# Mutating a minibinder against a HicB antitoxin

The starting design is a 90-residue minibinder that lays two helices against a HicB family antitoxin, from a type II toxin-antitoxin system of Limosilactobacillus.

Target sequence: MNKVTYPAVFTKTRKGIRVDFPDLPDAFAEGDDKQLAISNAKLSLAMVIIDQQTHFEEVPTPSCRSLVEAKYPVGTVCEITVDLDQY

Starting design: DGSRRLERRLLLAMRLSLRRYQRIADKIQQQEERAAESDDDESEEERARKRRQARFQRRQIGYHLRRMMGRAARILRRERRRERRRRRRR

This is the structural model for those sequences.
Amino acid sequence: MNKVTYPAVFTKTRKGIRVDFPDLPDAFAEGDDKQLAISNAKLSLAMVIIDQQTHFEEVPTPSCRSLVEAKYPVGTVCEITVDLDQY
Amino acid sequence: DGSRRLERRLLLAMRLSLRRYQRIADKIQQQEERAAESDDDESEEERARKRRQARFQRRQIGYHLRRMMGRAARILRRERRRERRRRRRR
């Protein structure tokens, strides 16, 4: 079991939805709707974690969801979980 | 020495990560091929959305691959500079 979970901020844009991970600035995604944005966010999260593992770096501890909600009141916060074994 | 060991560990880790990226790319292509082979009850709008999603995902693979390789190259250059400076101080 090699699952990681991070809070993500979903923001509406003219073209759809943008997803950002406050703990992992290099992980971001876009999608035409929420379902696609979540799928792309999982991919981006996994790839950033793989990159950090490749360079023997510590992966940041995930922020608490409520803390992220307080910091980003305009966006909607969802937790994104990926299973690194599938990648 | 320690510099050669770091290089070997990094190159091995990069080879393993490249295989993971290739598996991801293959899955995206398979999903796209399955969508193209389904019956024609899908709208052109839905097919276009799937193509845009696949294009985004492929761009993300390329972006992160380039970042991973660039970071590795910078680490190796920094270690080679440190090694050259140590030799000159002798």

Binder helix 1 meets target I50, T54, F56 and Y87. Helix 2 runs from target D32 and D33, past N40 and M47, to D51, H55 and E57. All structures and binding effects here are computed, not measured. Each variant is built on and compared with the working design, the best so far.

## 1. Positions 9 and 24

Q: Binder R9 rests on target F56, and I24 on target L43 and Y87. What follows from R to A at position 9 and I to T at position 24?

A: The pair is predicted to diminish binding. The binder cannot be placed reliably, so contacts offer no explanation, though both mutations remove nonpolar surface.

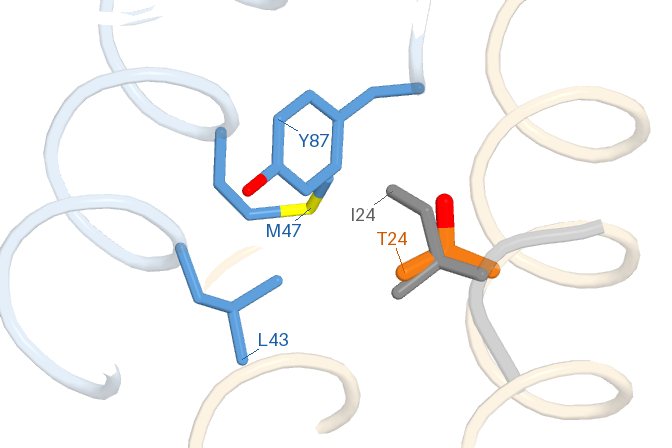
I to T at position 24 near target L43, M47 and Y87, with the old side chain gray, the new one orange and target residues blue. Each close-up shows one of several predicted models, with close polar atoms joined by dashes; the text follows the consensus of the predictions, so the two can differ.

## 2. Positions 72 and 75

Q: Binder A72 makes a backbone hydrogen bond to target H55, which I75 only grazes. How do A to F at position 72 and I to Q at position 75 fare?

A: They are computed to be favorable, and both enter the working design. F72 keeps the backbone bond, while Q75 lies against H55 and hydrogen-bonds to its backbone. That polar anchor may help, but neither mutation is isolated.

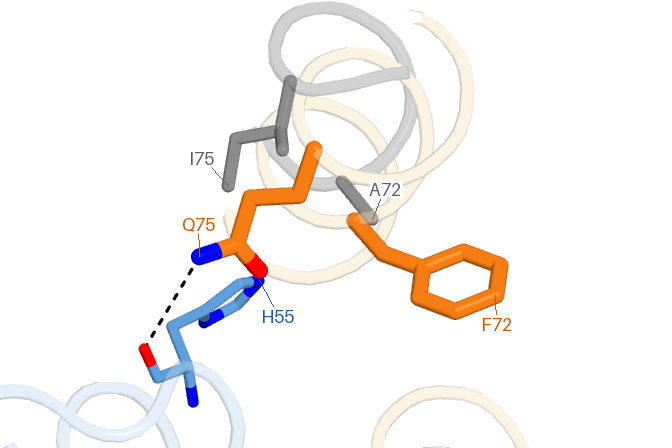
A to F at position 72 and I to Q at position 75, with target H55.

## 3. Position 75

Q: Binder Q75 both touches target H55 and bonds to its backbone. What does Q to R at position 75 do?

A: Binding is predicted to diminish. Arginine keeps the bond but not the close fit, and helix 1 loses contacts with target T54 and F56. The bond alone seems insufficient.

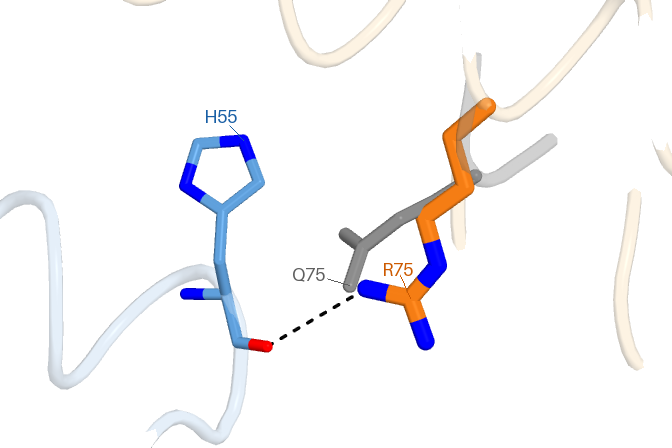
Q to R at position 75, with target H55.

## 4. Positions 56 and 60

Q: Binder F56 covers target A29, E30 and N40, while Q60 hydrogen-bonds to target S44 and the F28 backbone. What about F to H at position 56 with Q to F at position 60?

A: This is computed to be strongly unfavorable. H56 shifts to target L36, and F60 meets F28, A29 and N40 without hydrogen bonding. The target's strand edge may need a polar partner that phenylalanine cannot supply.

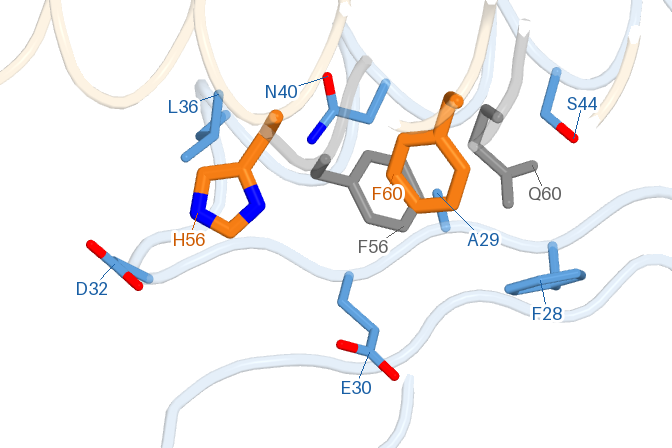
F to H at position 56 and Q to F at position 60, with target F28, A29, E30, L36, N40 and S44.

## 5. Positions 20 and 24

Q: Binder R20 lies on target I50 and Y87 and bonds to the L84 and Y87 backbones. Binder I24 touches target L43 and Y87. How do R to Q at position 20 and I to L at position 24 compare?

A: A large drop in binding is predicted. The shorter Q20 gives up the L84 bond, and L24 misses L43. Either could loosen helix 1 near the target's C-terminus.

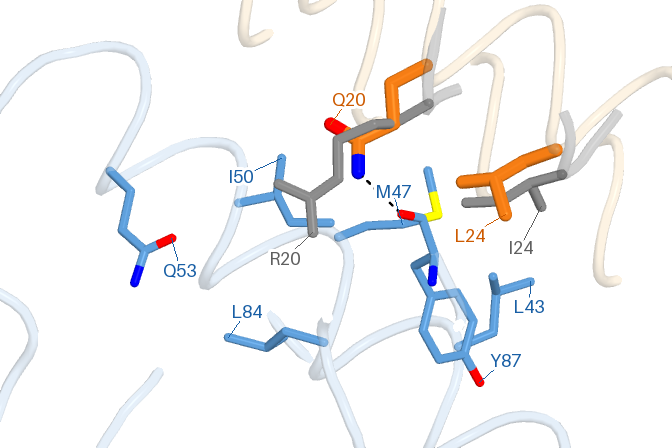
R to Q at position 20 and I to L at position 24, with target L43, I50, L84 and Y87.

## 6. Positions 21 and 75

Q: Binder Y21 contacts target M47 and I50 and bonds to the M47 backbone, while Q75 holds target H55. What happens with Y to T at position 21 and Q to N at position 75?

A: The variant is computed to be unfavorable. T21 hardly reaches M47, and N75 only brushes H55. Both are probably too short.

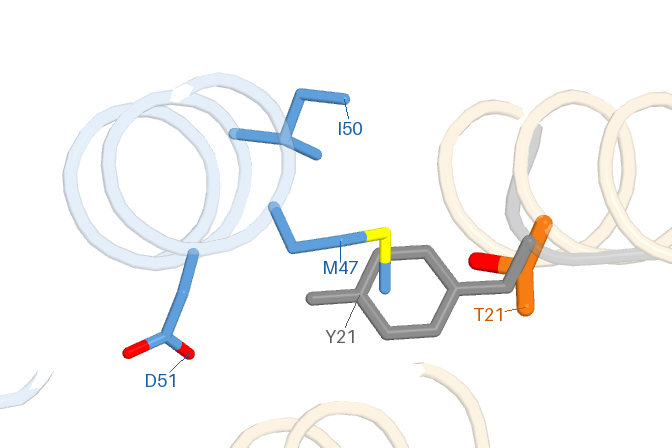
Y to T at position 21, with target M47, I50 and D51.

## 7. Positions 52 and 72

Q: Binder R52 forms a salt bridge with target D32, and the F72 backbone bonds to target H55. What comes of R to L at position 52 and F to W at position 72?

A: Together they are predicted to diminish binding sharply. W72 keeps its bond and settles against target T54 and H55, but L52 finds no lasting partner. The lost charge pair is a plausible cause, though tryptophan's bulk may contribute.

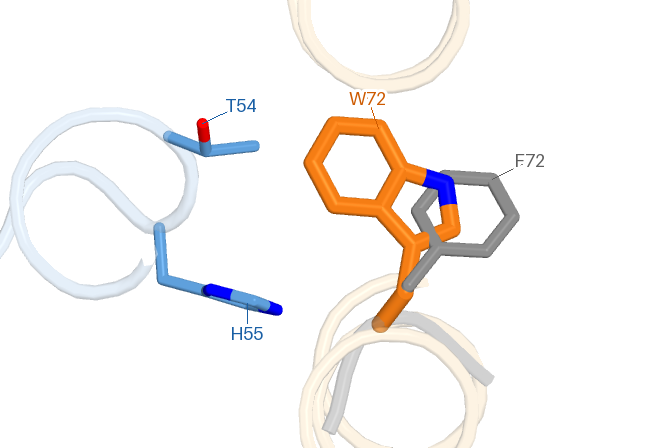
F to W at position 72, with target T54 and H55.

## 8. Positions 20 and 64

Q: Binder R20 bonds to the backbones of target L84 and Y87, and H64 rests on target M47. How do R to M at position 20 and H to Y at position 64 fare?

A: The computed effect is unfavorable. Y64 adds contact with target S44 and V48 and a bond to the D26 backbone. M20 lies on M47, I50 and Y87 but cannot make arginine's bonds, a loss that may outweigh those gains.

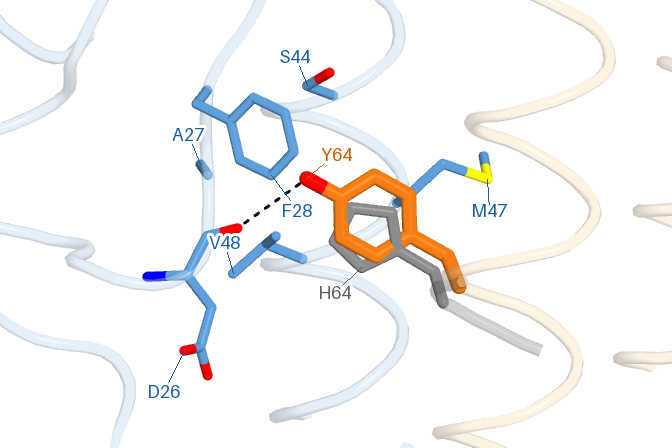
H to Y at position 64, with target D26, S44, M47 and V48.

## 9. Positions 53 and 71

Q: Binder Q53 touches target L36 and bonds to N40, while R71 pairs with target D51 and E57. What do Q to N at position 53 and R to K at position 71 bring?

A: They are predicted to diminish binding. Both residues keep those interactions, so local contacts explain little. Elsewhere, binder S17 and M68 lose interactions with target T54.

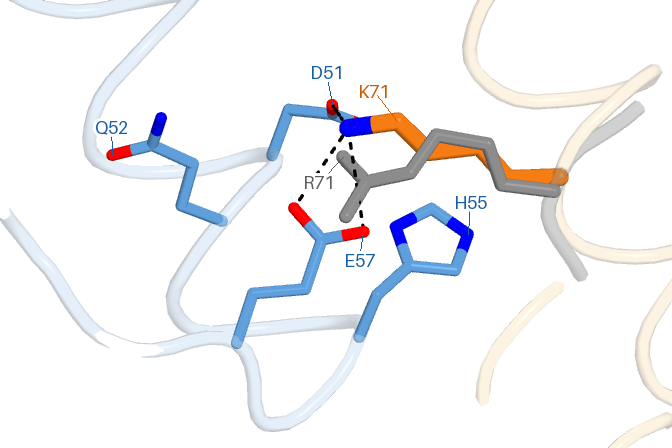
R to K at position 71, with target D51, Q52, H55 and E57.

## 10. Position 9

Q: Binder R9 leans on the ring of target F56. What is the effect of R to W at position 9?

A: It is computed to be unfavorable. W9 scarcely meets F56, and binder A13 and Y21 also lose contacts. A rigid ring may fit less readily here than arginine's flexible chain.

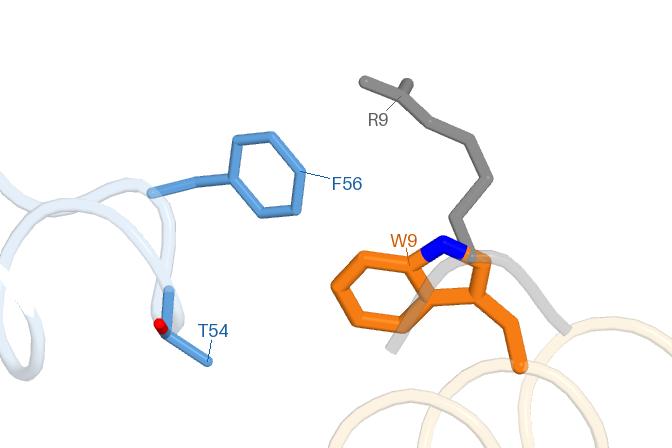
R to W at position 9, with target T54 and F56.

## 11. Positions 13 and 20

Q: Binder A13 sits against target T54, and R20 spans target I50, L84 and Y87. What results from A to L at position 13 and R to I at position 20?

A: Predicted binding falls steeply. L13 meets target F56 instead, I20 retains only I50, and binder S17 leaves T54. Helix 1 seems to lose support at both sites.

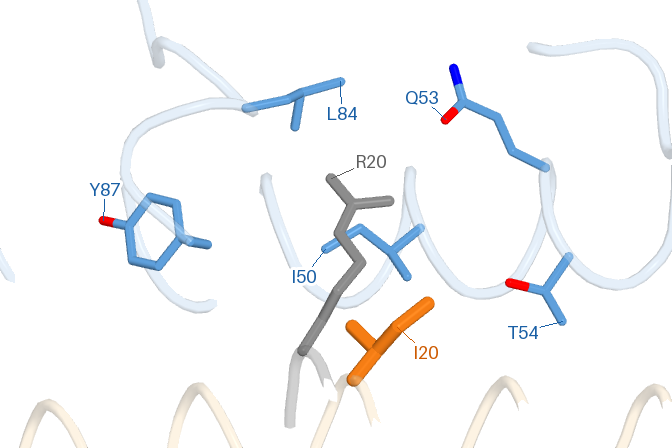
R to I at position 20, with target I50, L84 and Y87.

## 12. Position 49

Q: Binder R49 makes a salt bridge with target D33. How does R to K at position 49 compare?

A: Predicted binding is essentially unchanged, and R49 stays. Lysine keeps the bridge and also touches target D32 and L36, suggesting that either positive side chain serves.

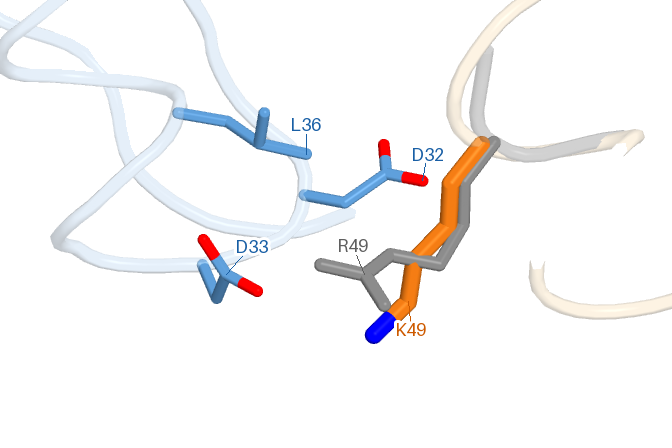
R to K at position 49, with target D32, D33 and L36.

## 13. Position 24

Q: Binder I24 sits between target L43 and Y87. What does I to V at position 24 do?

A: This single mutation is computed to be highly unfavorable. V24 touches only Y87, and binder R20 and Y21 lose bonds to the target backbone. Given the threonine and leucine variants, both the size and shape of isoleucine probably matter.

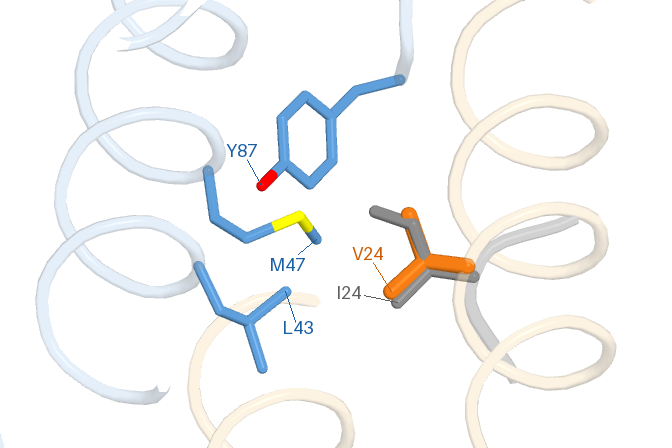
I to V at position 24, with target L43, M47 and Y87.

## 14. Positions 13 and 75

Q: Binder A13 touches target T54, and Q75 bonds to the target H55 backbone. What about A to N at position 13 with Q to Y at position 75?

A: The combination is predicted to diminish binding. N13 gains a bond to the T54 backbone and contact with target F56, but Y75 makes no stable contact. Losing glutamine's anchor may be the greater effect.

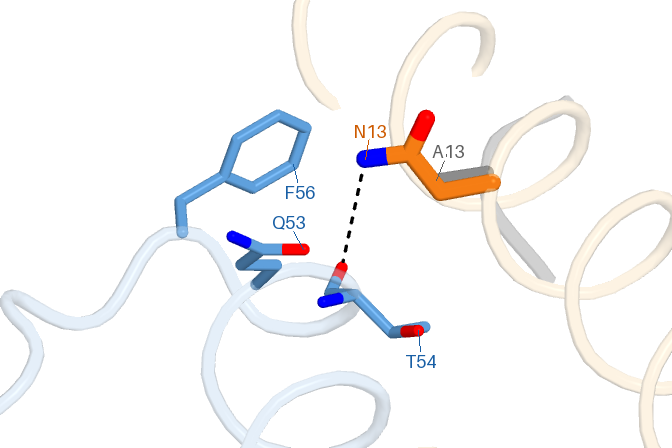
A to N at position 13, with target T54 and F56.

## 15. Position 68

Q: Binder M68 lies across target D51, T54 and H55, with a backbone bond to H55. How does M to S at position 68 fare?

A: It is predicted to boost binding, and S68 joins the working design. Serine keeps the backbone bond and hydrogen-bonds to D51. Binder I24, I61 and H64 gain contacts, although A13 and S17 leave T54. A small hydroxyl likely suits the acidic D51 better than methionine does, and may let helix 2 settle closer.

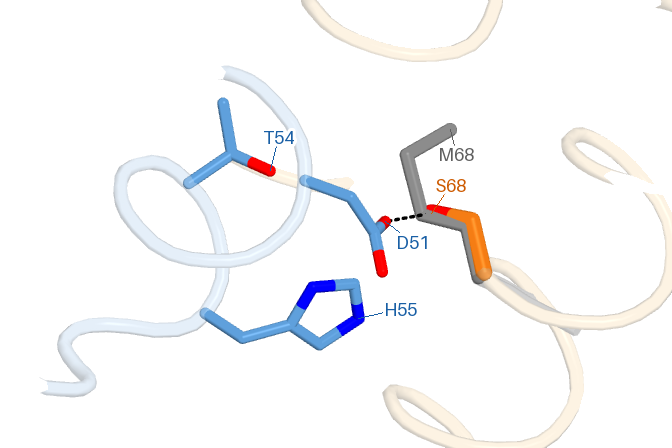
M to S at position 68, with target D51, T54 and H55.

## 16. Positions 57 and 75

Q: Binder Q57 bonds to target N40 and touches L43, while Q75 holds target H55. What follows from Q to N at position 57 and Q to T at position 75?

A: The pair is computed to be very unfavorable. N57 keeps L43 but loses the N40 bond, and T75 disengages. Both sites appear to need glutamine's reach.

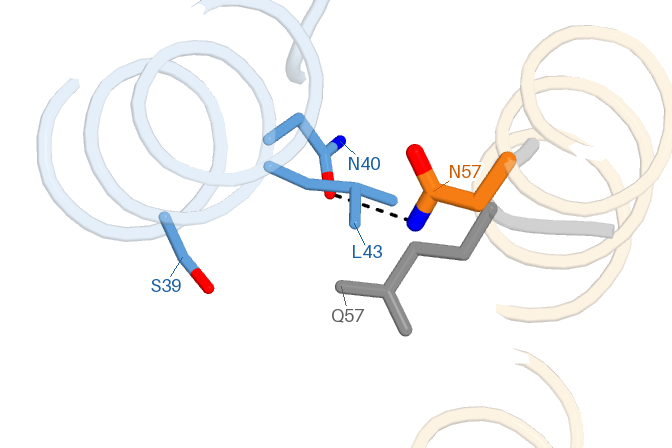
Q to N at position 57, with target S39, N40 and L43.

## 17. Positions 13 and 63

Q: Binder A13 now touches target F56, while Y63 bonds to target D26 and rests on F28. What happens with A to R at position 13 and Y to F at position 63?

A: Diminished binding is predicted. R13 adds a bond to the target T54 backbone, but binder R9 and L10 leave F56. Without a hydroxyl, F63 only skims D26, and it loses F28. Crowding at position 13 or the missing bond could be responsible.

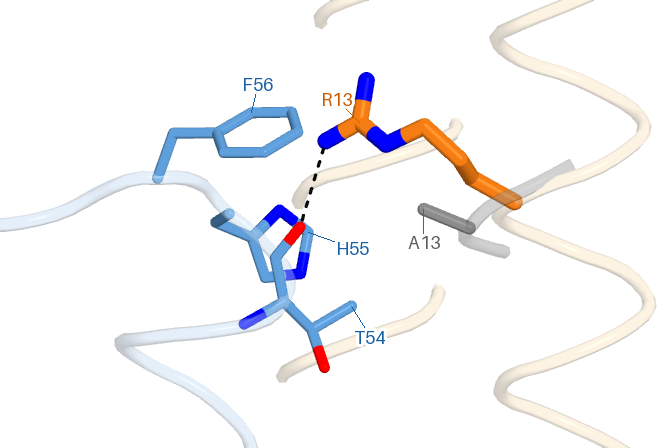
A to R at position 13, with target T54, H55 and F56.

## 18. Position 71

Q: Binder R71 pairs with target D51 and E57, bonds to Q52 and touches H55. What does R to K at position 71 do alone?

A: It is computed to be roughly neutral, so R71 remains. Lysine loses the Q52 bond but keeps both salt bridges, so charge seems to matter most. This hints that N53 drove the loss in variant 9, although that variant still had M68.

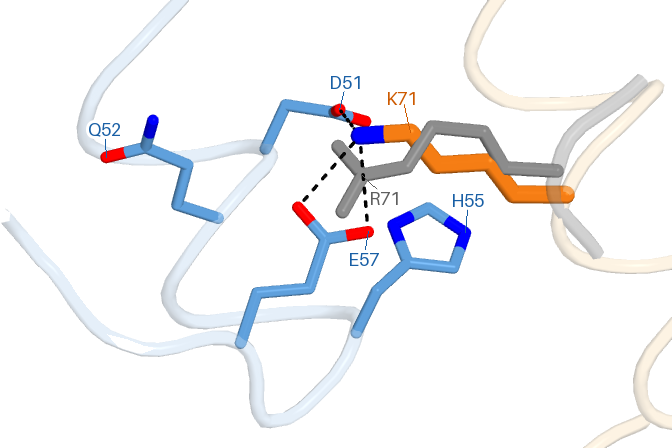
R to K at position 71, with target D51, Q52, H55 and E57.

## The final design

The best design is variant 15, carrying M to S at position 68, A to F at position 72 and I to Q at position 75. It is predicted to bind far better than the start, with a confidently modelled interface.

Final sequence: DGSRRLERRLLLAMRLSLRRYQRIADKIQQQEERAAESDDDESEEERARKRRQARFQRRQIGYHLRRSMGRFARQLRRERRRERRRRRRR

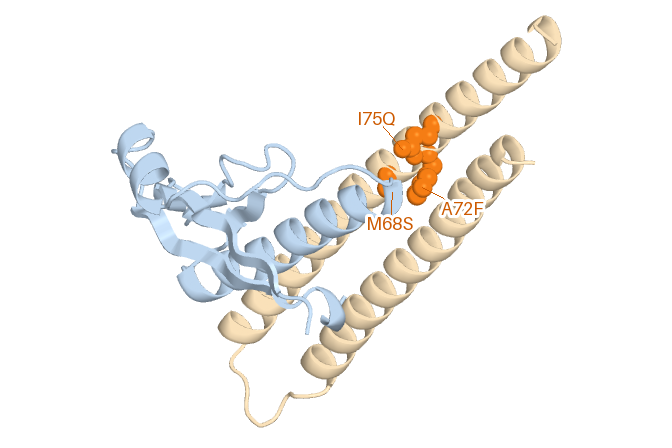
The whole final complex, with the target pale blue, the binder pale orange and side chains that differ from the start as orange spheres.

## What this target wants

Around target D51 and H55, the predictions favor a small hydroxyl at binder position 68 and glutamine at 75, accompanied by F72. They favor positive charges facing the target's acidic residues: arginine or lysine at 49 and 71, with R52 and R67 retained. Target L43, M47, I50 and Y87 form a nonpolar patch served by binder I24, Y21, I61 and R20, which also bonds to the target backbone.

Evidence from paired mutations, which is less certain, supports keeping binder F56 over the target's strand and Q57, Q60 and Y63 as hydrogen-bonding partners. The predictions argue against replacing I24, even conservatively, shortening side chains that reach for hydrogen bonds, and adding bulk at 9 or 13. An extra contact often fails to make up for one lost elsewhere.